User: The site on this target, a DUF3368 domain-containing protein from Cyanophyceae, includes a phenylalanine at the very end of the chain. How does an antibody Fv fit there?

Target: MLIKRVIINSSPLIVLFKSKQTDLLPQLFDEILVPGAVWDEVTAGRKNDVAATGLMKVSWAQRIEMTEISPEVLAWDLGKGESAVLGLALKKPGFAVIIDDRAARRCAQSFGVVTMLF

Starting Fv: VH: QVQLVQSGAEVKKPGASVKVSCKASGYDLRFNLVTWVRQAPGQGLEWMGWILALFGLTNYAQRLQGRVTMTTDTSTSTAYMELRSLRSDDTAVYYCARLVFDPSSRYHRWFDPWGQGTLVTVSS VL: DIQMTQSPSSLSASVGDRVTITCRASQSISDRVNWYQQKPGKAPKLLISAGSDLQSGVPSRFSGSGSGTDFTLTISSLQPDDFATYYCQQYQGMSATFGQGTKLEIK

Here is the predicted structure of the unmutated complex.
């Protein structure tokens, strides 16, 4: 089954921007969600950081604010960005998550959230 | 500069499997789709599917679904195509090719470069 | 899903002739057509992208035209090096379909 809708974490975004490969994302996917916590993490860095400036310029990234994260996700004690990604995925059926952390992957699998290995 | 080099010719019996390799150089395999296309003797080109190593994503031609597996090893910059349950009509030259997106547009795309091809012969 | 019907399947022509090869798509594909040349024992070589964009190093006697469903590859003055099989190729997303090919033989 083709995956067309994704929620992406900070580390994959930063790597893609620094390698100048972010144009691949809108070619693969129809919707690309970035939780507010992830957005803030990527953009909080140094001035002239390629990822920070790049994320603010692209038209394909949708910033999504999270008002609360399910206690079931919080129990996994993940990083703030990863918790936001998985919390959003539980509220958005049909979205896959792009993550690279082993604990976050195991959390996603425990909830039946489709993961894409980065 | 940019180059795809494939493994050598193979002879197989019906019912066996074959795994063809495609080594990429001059670019980063992780971020670029590899497409597989085959050509039976005296016939045209048949698109088989693609793989993107970055996310482990694959898309296979419906006719081959269930018999084909595409994989990559990014540490060796090599893509693989495995075709199982071989039949005599799987005899073909198998090509790998890089899918190129037009840098001025997200819209246009083509195959360049191609590997040199790998002849797979299926005979009893 | 989208089929490409290529014609003729083969043709013979003399050096200096104008040669036209056509492709018809089963539904409108705008300008999402590429043309490849393949010589015996060799991998295909891209000639034309986006319906009409000539690739670097391809002689100017090659041209592509068309939009929607009907596409044409033209060789304005056939040369001996042009003996080959030609394929049109459409794409949808990252999937592709090739026409069945046109074998061009020199008389």
């Amino acid at each position: 089954m083709l995956i067309k809708r994704v929620i992406i974490n900070s580390s994959p975004l930063i790597v893609l921007f620094k390698s100048k490969q972010t144009d691949l994302l809108p070619q693969l996917f129809d919707e690309i969600l970035v939780p507010g916590a992830v957005w803030d993490e990527v953009t909080a860095g140094r001035k002239n950081d390629v990822a920070a400036t790049g994320l603010m310029k692209v038209s394909w990234a949708q910033r999504i604010e999270m008002t609360e994260i399910s206690p079931e996700v919080l129990a996994w004690d993940l990083g703030k960005g990863e918790s936001a990604v998985l919390g959003l995925a539980l509220k958005k059926p049909g979205f896959a998550v792009i993550i690279d952390d082993r604990a976050a992957r195991r959390c996603a699998q425990s909830f039946g959230v489709v993961t894409m290995l980065f | 500069q940019v180059q795809l080099v494939q493994s050598g010719a193979e002879v197989k019996k019906p019912g066996a499997s074959v795994k063809v390799s495609c080594k990429a150089s001059g670019y980063d395999l992780r971020f670029n789709l590899v497409t597989w296309v085959r050509q039976a003797p005296g016939q045209g080109l048949e698109w088989m599917g693609w793989i993107l190593a970055l996310f482990g994503l694959t898309n296979y031609a419906q006719r081959l679904q269930g018999r084909v597996t595409m994989t990559t090893d990014t540490s060796t910059s090599t893509a693989y195509m495995e075709l199982r349950s071989l039949r005599s009509d799987d005899t073909a030259v198998y090509y790998c090719a890089r899918l190129v997106f037009d840098p001025s547009s997200r819209y246009h795309r083509w195959f360049d470069p191609w590997g040199q091809g790998t002849l797979v012969t299926v005979s009893s | 899903d989208i089929q490409m019907t290529q014609s003729p399947s083969s043709l013979s022509a003399s050096v200096g002739d104008r040669v036209t090869i056509t492709c018809r798509a089963s539904q409108s594909i705008s300008d999402r057509v590429n043309w490849y040349q393949q010589k015996p024992g060799k991998a295909p070589k891209l000639l034309i992208s986006a319906g009409s964009d000539l690739q670097s190093g391809v002689p100017s006697r090659f041209s592509g035209s068309g939009s929607g469903t009907d596409f044409t590859l033209t060789i304005s003055s056939l040369q001996p090096d042009d003996f080959a099989t030609y394929y049109c190729q459409q794409y949808q997303g990252m999937s592709a379909t090739f026409g069945q090919g046109t074998k061009l033989e020199i008389k």

Model: That residue, F118, belongs to a largely hydrophobic patch with L16, L24, L25, L28, F29, I98 and M116, and the VH CDR-H2 loop rests against it. All structures and rankings here are predictions, with no measured affinities behind them. Numbering is sequential along each chain; antibody residues are marked VH or VL, and unmarked ones are the target's. Each candidate is compared with the parent sequence, the best design up to that point.

User: What does VH F31->I/VH F101->N do?

Model: VH F31 lies against target L16, S19 and Q21, and VH F101 against Q27. The candidate ranks lower and is dropped. The pose shifts, with VH I31 meeting V15 and S19, VH N101 only grazing K20 and Q21, and VH F55 leaving F118. The two rings may have helped seat the antibody.

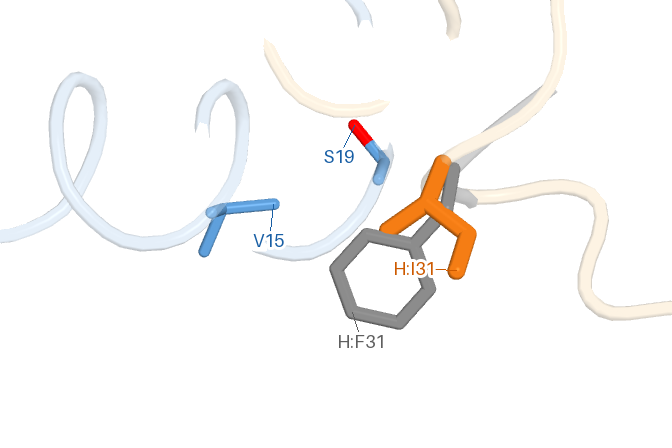
VH F31->I near target V15 and S19, with the old binder laid onto the new pose (old side chain gray, new orange, target residues blue). Each close-up shows one of several predicted models, with close polar atoms joined by dashes; the text counts only contacts that most of the models share.

User: How about VH L52->Y/VH F55->W?

Model: VH L52 touches target L24 and L28, while VH F55 nestles among L25, L28, F29, I98, M116 and F118. This pair ranks far lower, with no reliable pose. Both replacements add bulk, which may overcrowd the patch.

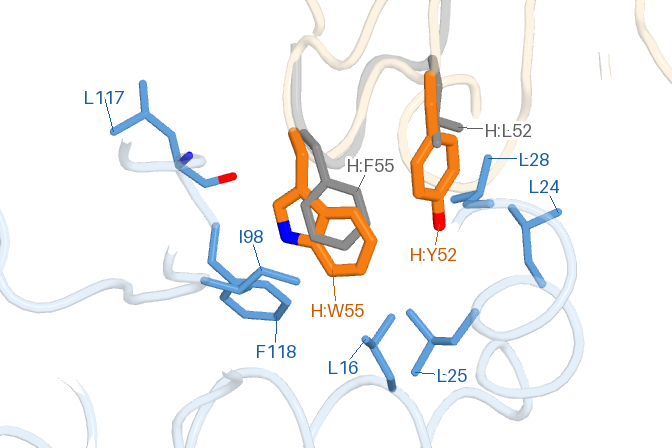
VH L52->Y/VH F55->W with target L24, L25, L28, I98 and F118.

User: And VH L54->W/VL M94->N?

Model: VH L54 rests on target F118, and VL M94 on Q27 and L28. The result ranks far lower, and its placement is uncertain. Tryptophan could be too large beside F118, or asparagine a poor partner for L28.

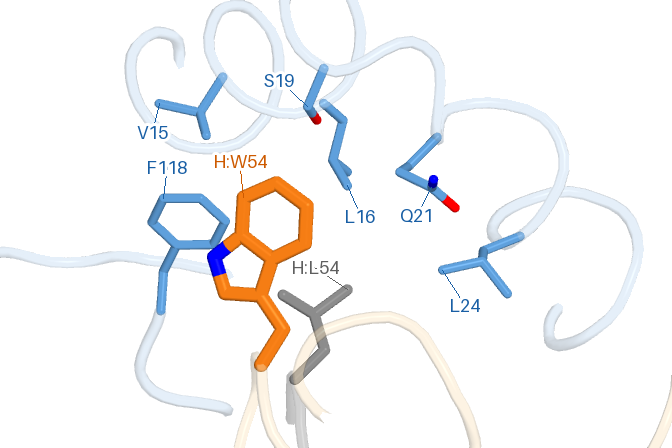
VH L54->W with target L16, L24 and F118.

User: What happens with VH L52->F/VH L57->Q?

Model: The first leucine contacts target L24 and L28, the second F29 and M116. Replacing them ranks lower. VH F52 keeps the same partners, while VH Q57 touches L2 and M116 and hydrogen-bonds to the I3 backbone. However, it gives up F29, and VH F55 and VL M94 both lose L28. The new bond probably cannot repay that lost hydrophobic contact.

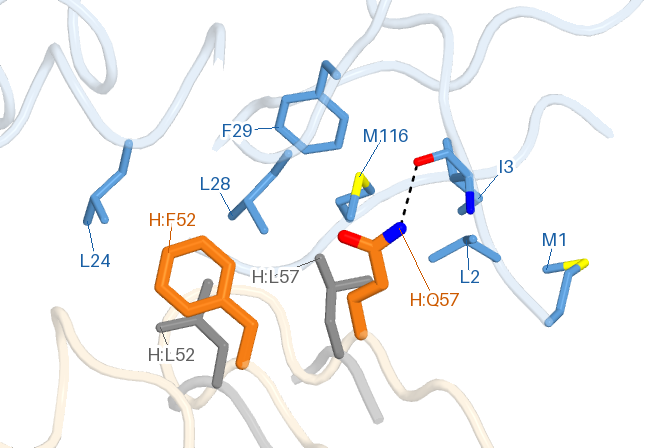
VH L52->F/VH L57->Q with target I3, L24, L28, F29 and M116.

User: How does VH L54->V/VH F101->L fare?

Model: The original residues touch target F118 and Q27, respectively. This candidate ranks higher and becomes the parent sequence. Both contacts survive, VH F55 gains L16, and VH R109 hydrogen-bonds to the Q27 backbone, although VH L52 loses L28. Smaller side chains that remain hydrophobic may let the loops settle, but neither replacement can be credited alone.

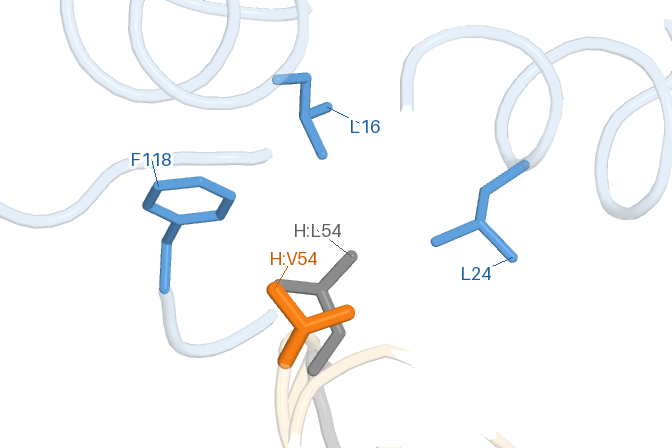
VH L54->V with target L16, L24 and F118.

User: What about VH F55->M/VH R106->W?

Model: VH F55 now contacts target L16, L25, L28, I98, M116 and F118, with a backbone-to-backbone hydrogen bond to L117. VH R106 lies on P26. The change ranks lower. VH W106 covers P26 and Q27, but VH M55 retains only I98, M116 and F118. A flexible methionine seems to fill this hollow less completely than a flat ring.

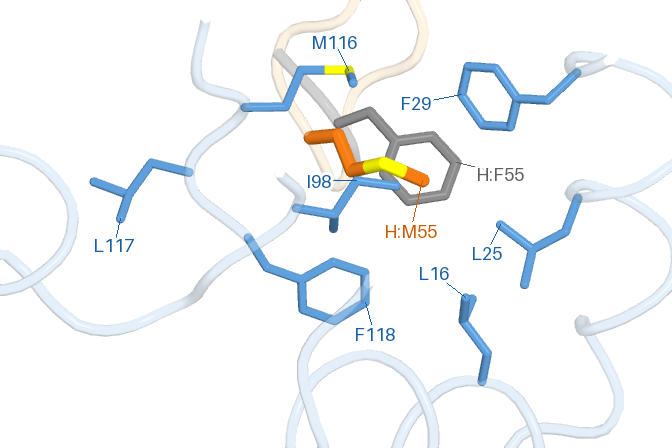
VH F55->M with target L16, L25, I98, M116, L117 and F118.

User: Where does VH F31->Y/VH T58->V/VH L101->A land?

Model: VH F31 meets target L16, S19, Q21 and L24, VH T58 has no stable partner, and VH L101 touches Q27. The trio ranks far lower, without a dependable pose. Alanine may leave a gap beside Q27, though three simultaneous replacements obscure the cause.

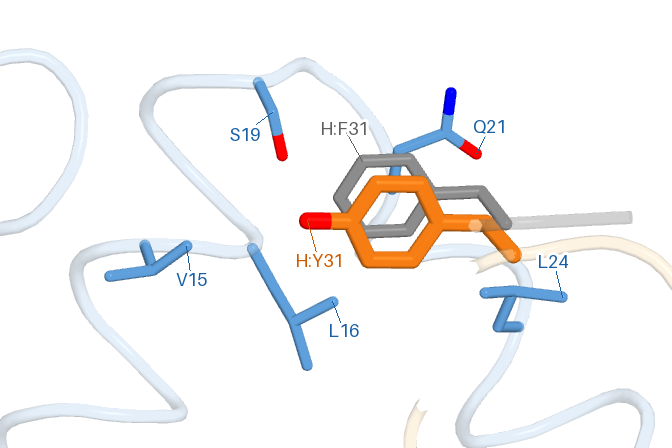
VH F31->Y with target L16, S19, Q21 and L24, the variant laid onto the earlier design's pose.

User: And VH F31->V/VH G56->N?

Model: VH F31 has those same four partners, and VH G56 brushes target L117. Compared with the parent sequence, it ranks far lower, and no pose is trustworthy. Valine cannot cover as much surface as a ring, and losing glycine may strain the turn next to VH F55.

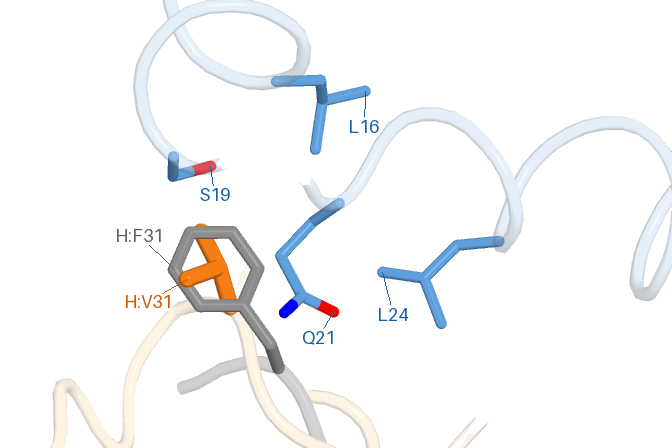
VH F31->V with target L16, S19, Q21 and L24.

User: What comes of VH L101->T/VH R106->F?

Model: These residues lie against target Q27 and P26, respectively. The candidate ranks lower. VH T101 touches Q27 and hydrogen-bonds to it, but VH F106 moves to D23, VH R109 loses its bond to the Q27 backbone, and VH F55 loses L16. The added polar contact apparently fails to offset those losses.

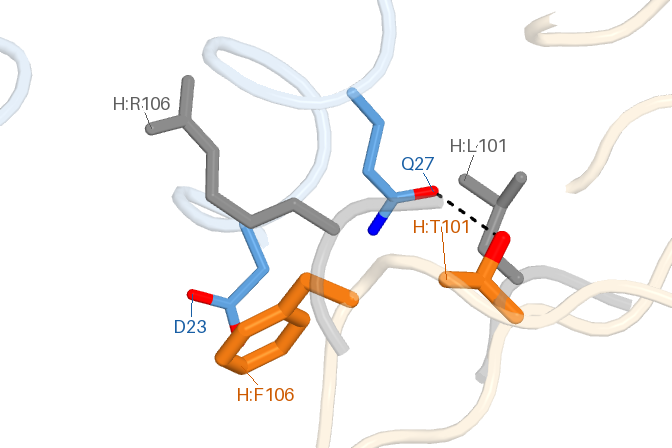
VH L101->T/VH R106->F with target D23 and Q27, the old binder laid onto the new pose.

User: How about VH F31->Y/VL G93->N?

Model: VH F31 sits on target L16, S19, Q21 and L24, while VL G93 makes no lasting contact. This one ranks higher, so both replacements are carried forward. VH Y31 keeps L16, Q21 and L24, and VL N93 grazes L2. Tyrosine may suit this partly polar edge, though the contacts do not explain the gain. Evidently it is tolerated, which shifts suspicion for the earlier trio toward VH V58 or VH A101.

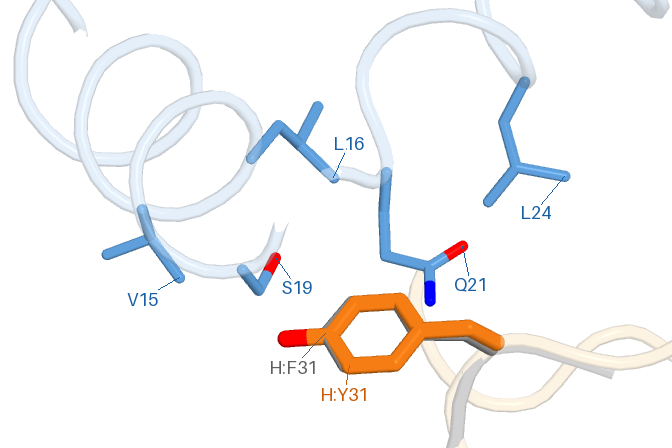
VH F31->Y with target L16, S19, Q21 and L24.

User: What does VH Y31->R/VH D102->T/VH R109->S do?

Model: VH Y31 contacts target L16, Q21 and L24. VH D102 hydrogen-bonds to Q27 through its own backbone, and VH R109 bonds to both the backbone and side chain of Q27. The combination ranks far lower, with no convincing pose. Putting a charge beside two leucines could be costly, as could disturbing the bonds around Q27.

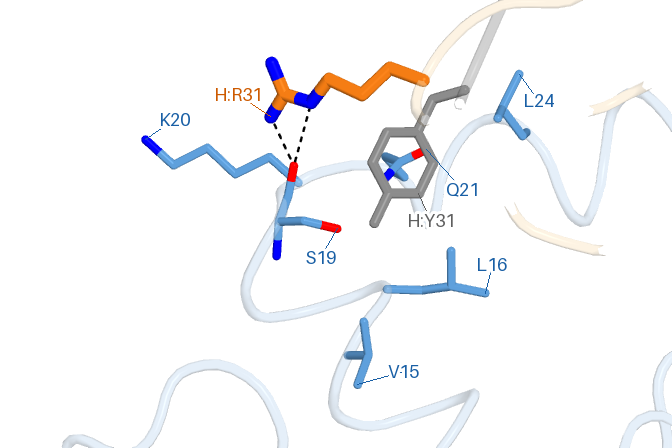
VH Y31->R with target L16, S19, Q21 and L24.

User: And VH Y31->R/VH S105->F?

Model: The tyrosine has the same partners, and the VH S105 backbone hydrogen-bonds to target Q27. This also ranks far lower and cannot be placed reliably. VH R31 is the shared suspect, though it never appears alone.

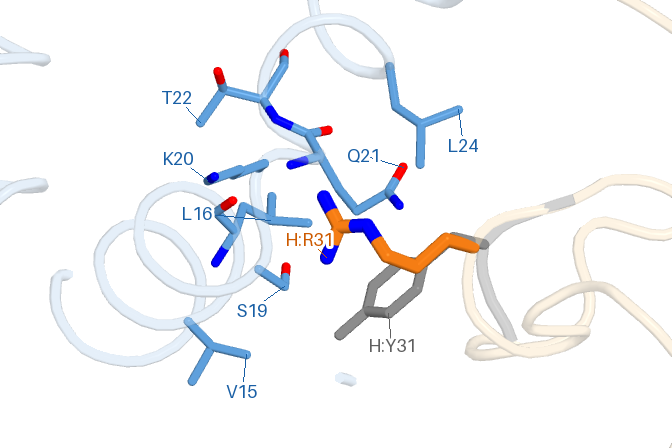
VH Y31->R with target L16, Q21 and L24, the variant laid onto the earlier design's pose.

User: How does VH L101->F/VH S105->R/VH R109->Q fare?

Model: All three engage target Q27, VH L101 by packing and the others by hydrogen bonds. The candidate ranks higher and takes over as the parent sequence. The restored VH F101 spans L24 and Q27, while VH R105 only skims Q27 and VH Q109 has no regular contact. VH Y107 gains hydrogen bonds to Q27 and D30, and VH L52 regains L28, although VH F55 loses L16 and VH L57 loses F29. Broader ring contact and rearranged bonds plausibly outweigh the losses.

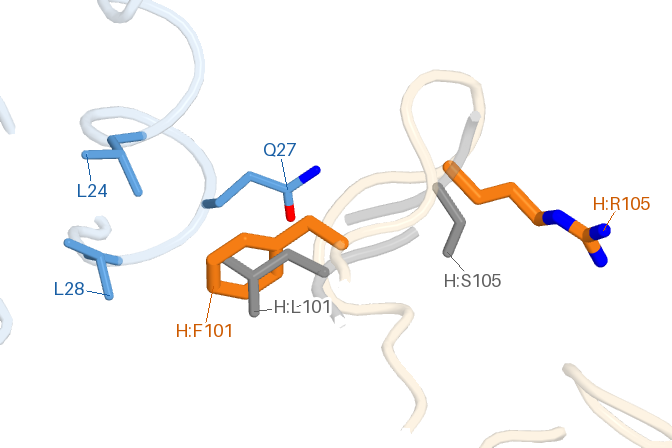
VH L101->F/VH S105->R with target L24, Q27 and L28.

User: What about VH Y31->F/VH P103->T?

Model: VH Y31 rests on target L16, Q21 and L24, and VH P103 has no consistent contact. The pair ranks lower. VH F31 trades L24 for S19, VH L52 picks up L24, and VH T103 stays unengaged. This fits a preference for tyrosine, but losing proline could also loosen the loop.

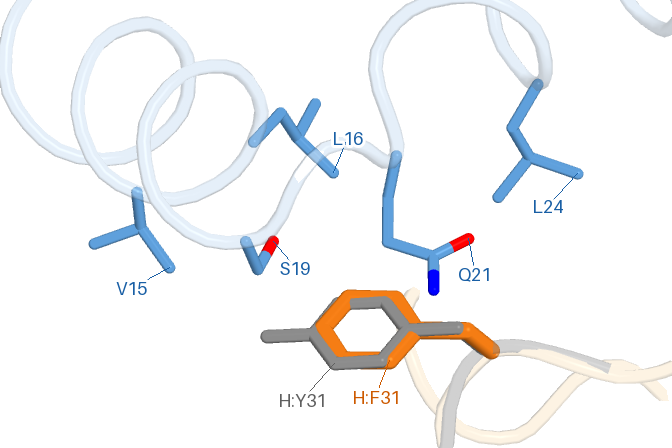
VH Y31->F with target L16, S19, Q21 and L24.

User: And VH L33->P/VH S104->G?

Model: VH L33 just reaches target L24, and VH S104 has no steady partner. This candidate ranks higher and is kept. Neither new residue contacts the target consistently, yet VH L52 gains L24, VH L57 recovers F29, and VH F55 forms its backbone bond with L117. The effect is probably indirect, through loop shape.

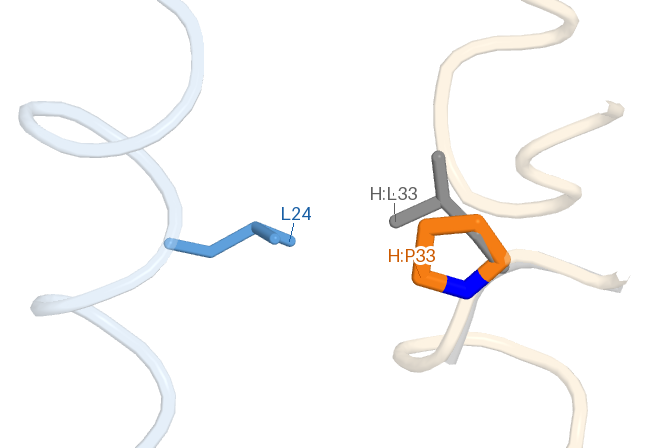
VH L33->P with target L24.

User: Which design is best overall?

Model: That one, which ranks far higher than the start and has a confidently predicted interface. It carries VH F31->Y/VH L33->P/VH L54->V/VH S104->G/VH S105->R/VH R109->Q/VL G93->N.

Final Fv: VH: QVQLVQSGAEVKKPGASVKVSCKASGYDLRYNPVTWVRQAPGQGLEWMGWILAVFGLTNYAQRLQGRVTMTTDTSTSTAYMELRSLRSDDTAVYYCARLVFDPGRRYHQWFDPWGQGTLVTVSS VL: DIQMTQSPSSLSASVGDRVTITCRASQSISDRVNWYQQKPGKAPKLLISAGSDLQSGVPSRFSGSGSGTDFTLTISSLQPDDFATYYCQQYQNMSATFGQGTKLEIK

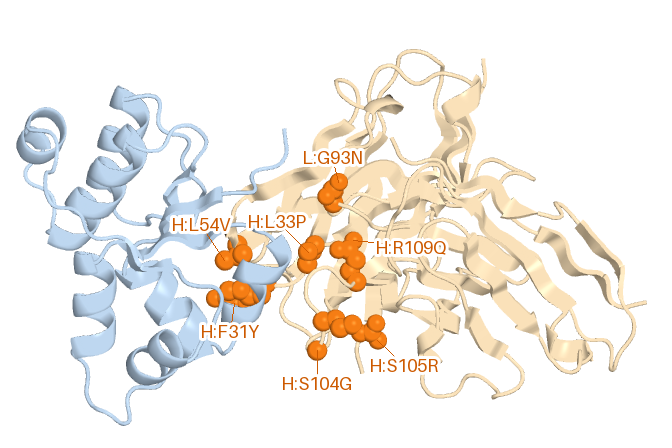
The whole final complex, target pale blue and binder pale orange, with side chains that differ from the start as orange spheres.

User: So what does this target want from a binder?

Model: The predictions favor a hydrophobic core centered on VH F55, which contacts target L24, L25, L28, F29, I98, M116 and F118 and pairs its backbone with L117. Modestly sized aliphatic side chains surround it: VH L52 on L24 and L28, VH V54 on F118, and VH L57 on F29 and M116. Aromatic rings suit the edges, with VH Y31 against L16 and Q21 and VH F101 across L24 and Q27.

Hydrogen bonds complete the modelled interface. The backbones of VH D102, VH R105 and VH Y107 engage Q27, VH Y107 also bonds to D30, and VH R106 bonds to the backbones of P26 and F29.

Because replacements always come in groups, individual preferences remain inferences. Still, the predictions disfavor extra bulk at VH 52, 54 or 55, methionine at VH 55, glutamine at VH 57, aliphatic or charged residues at VH 31, small or polar ones at VH 101, and aromatic rings in place of VH R106.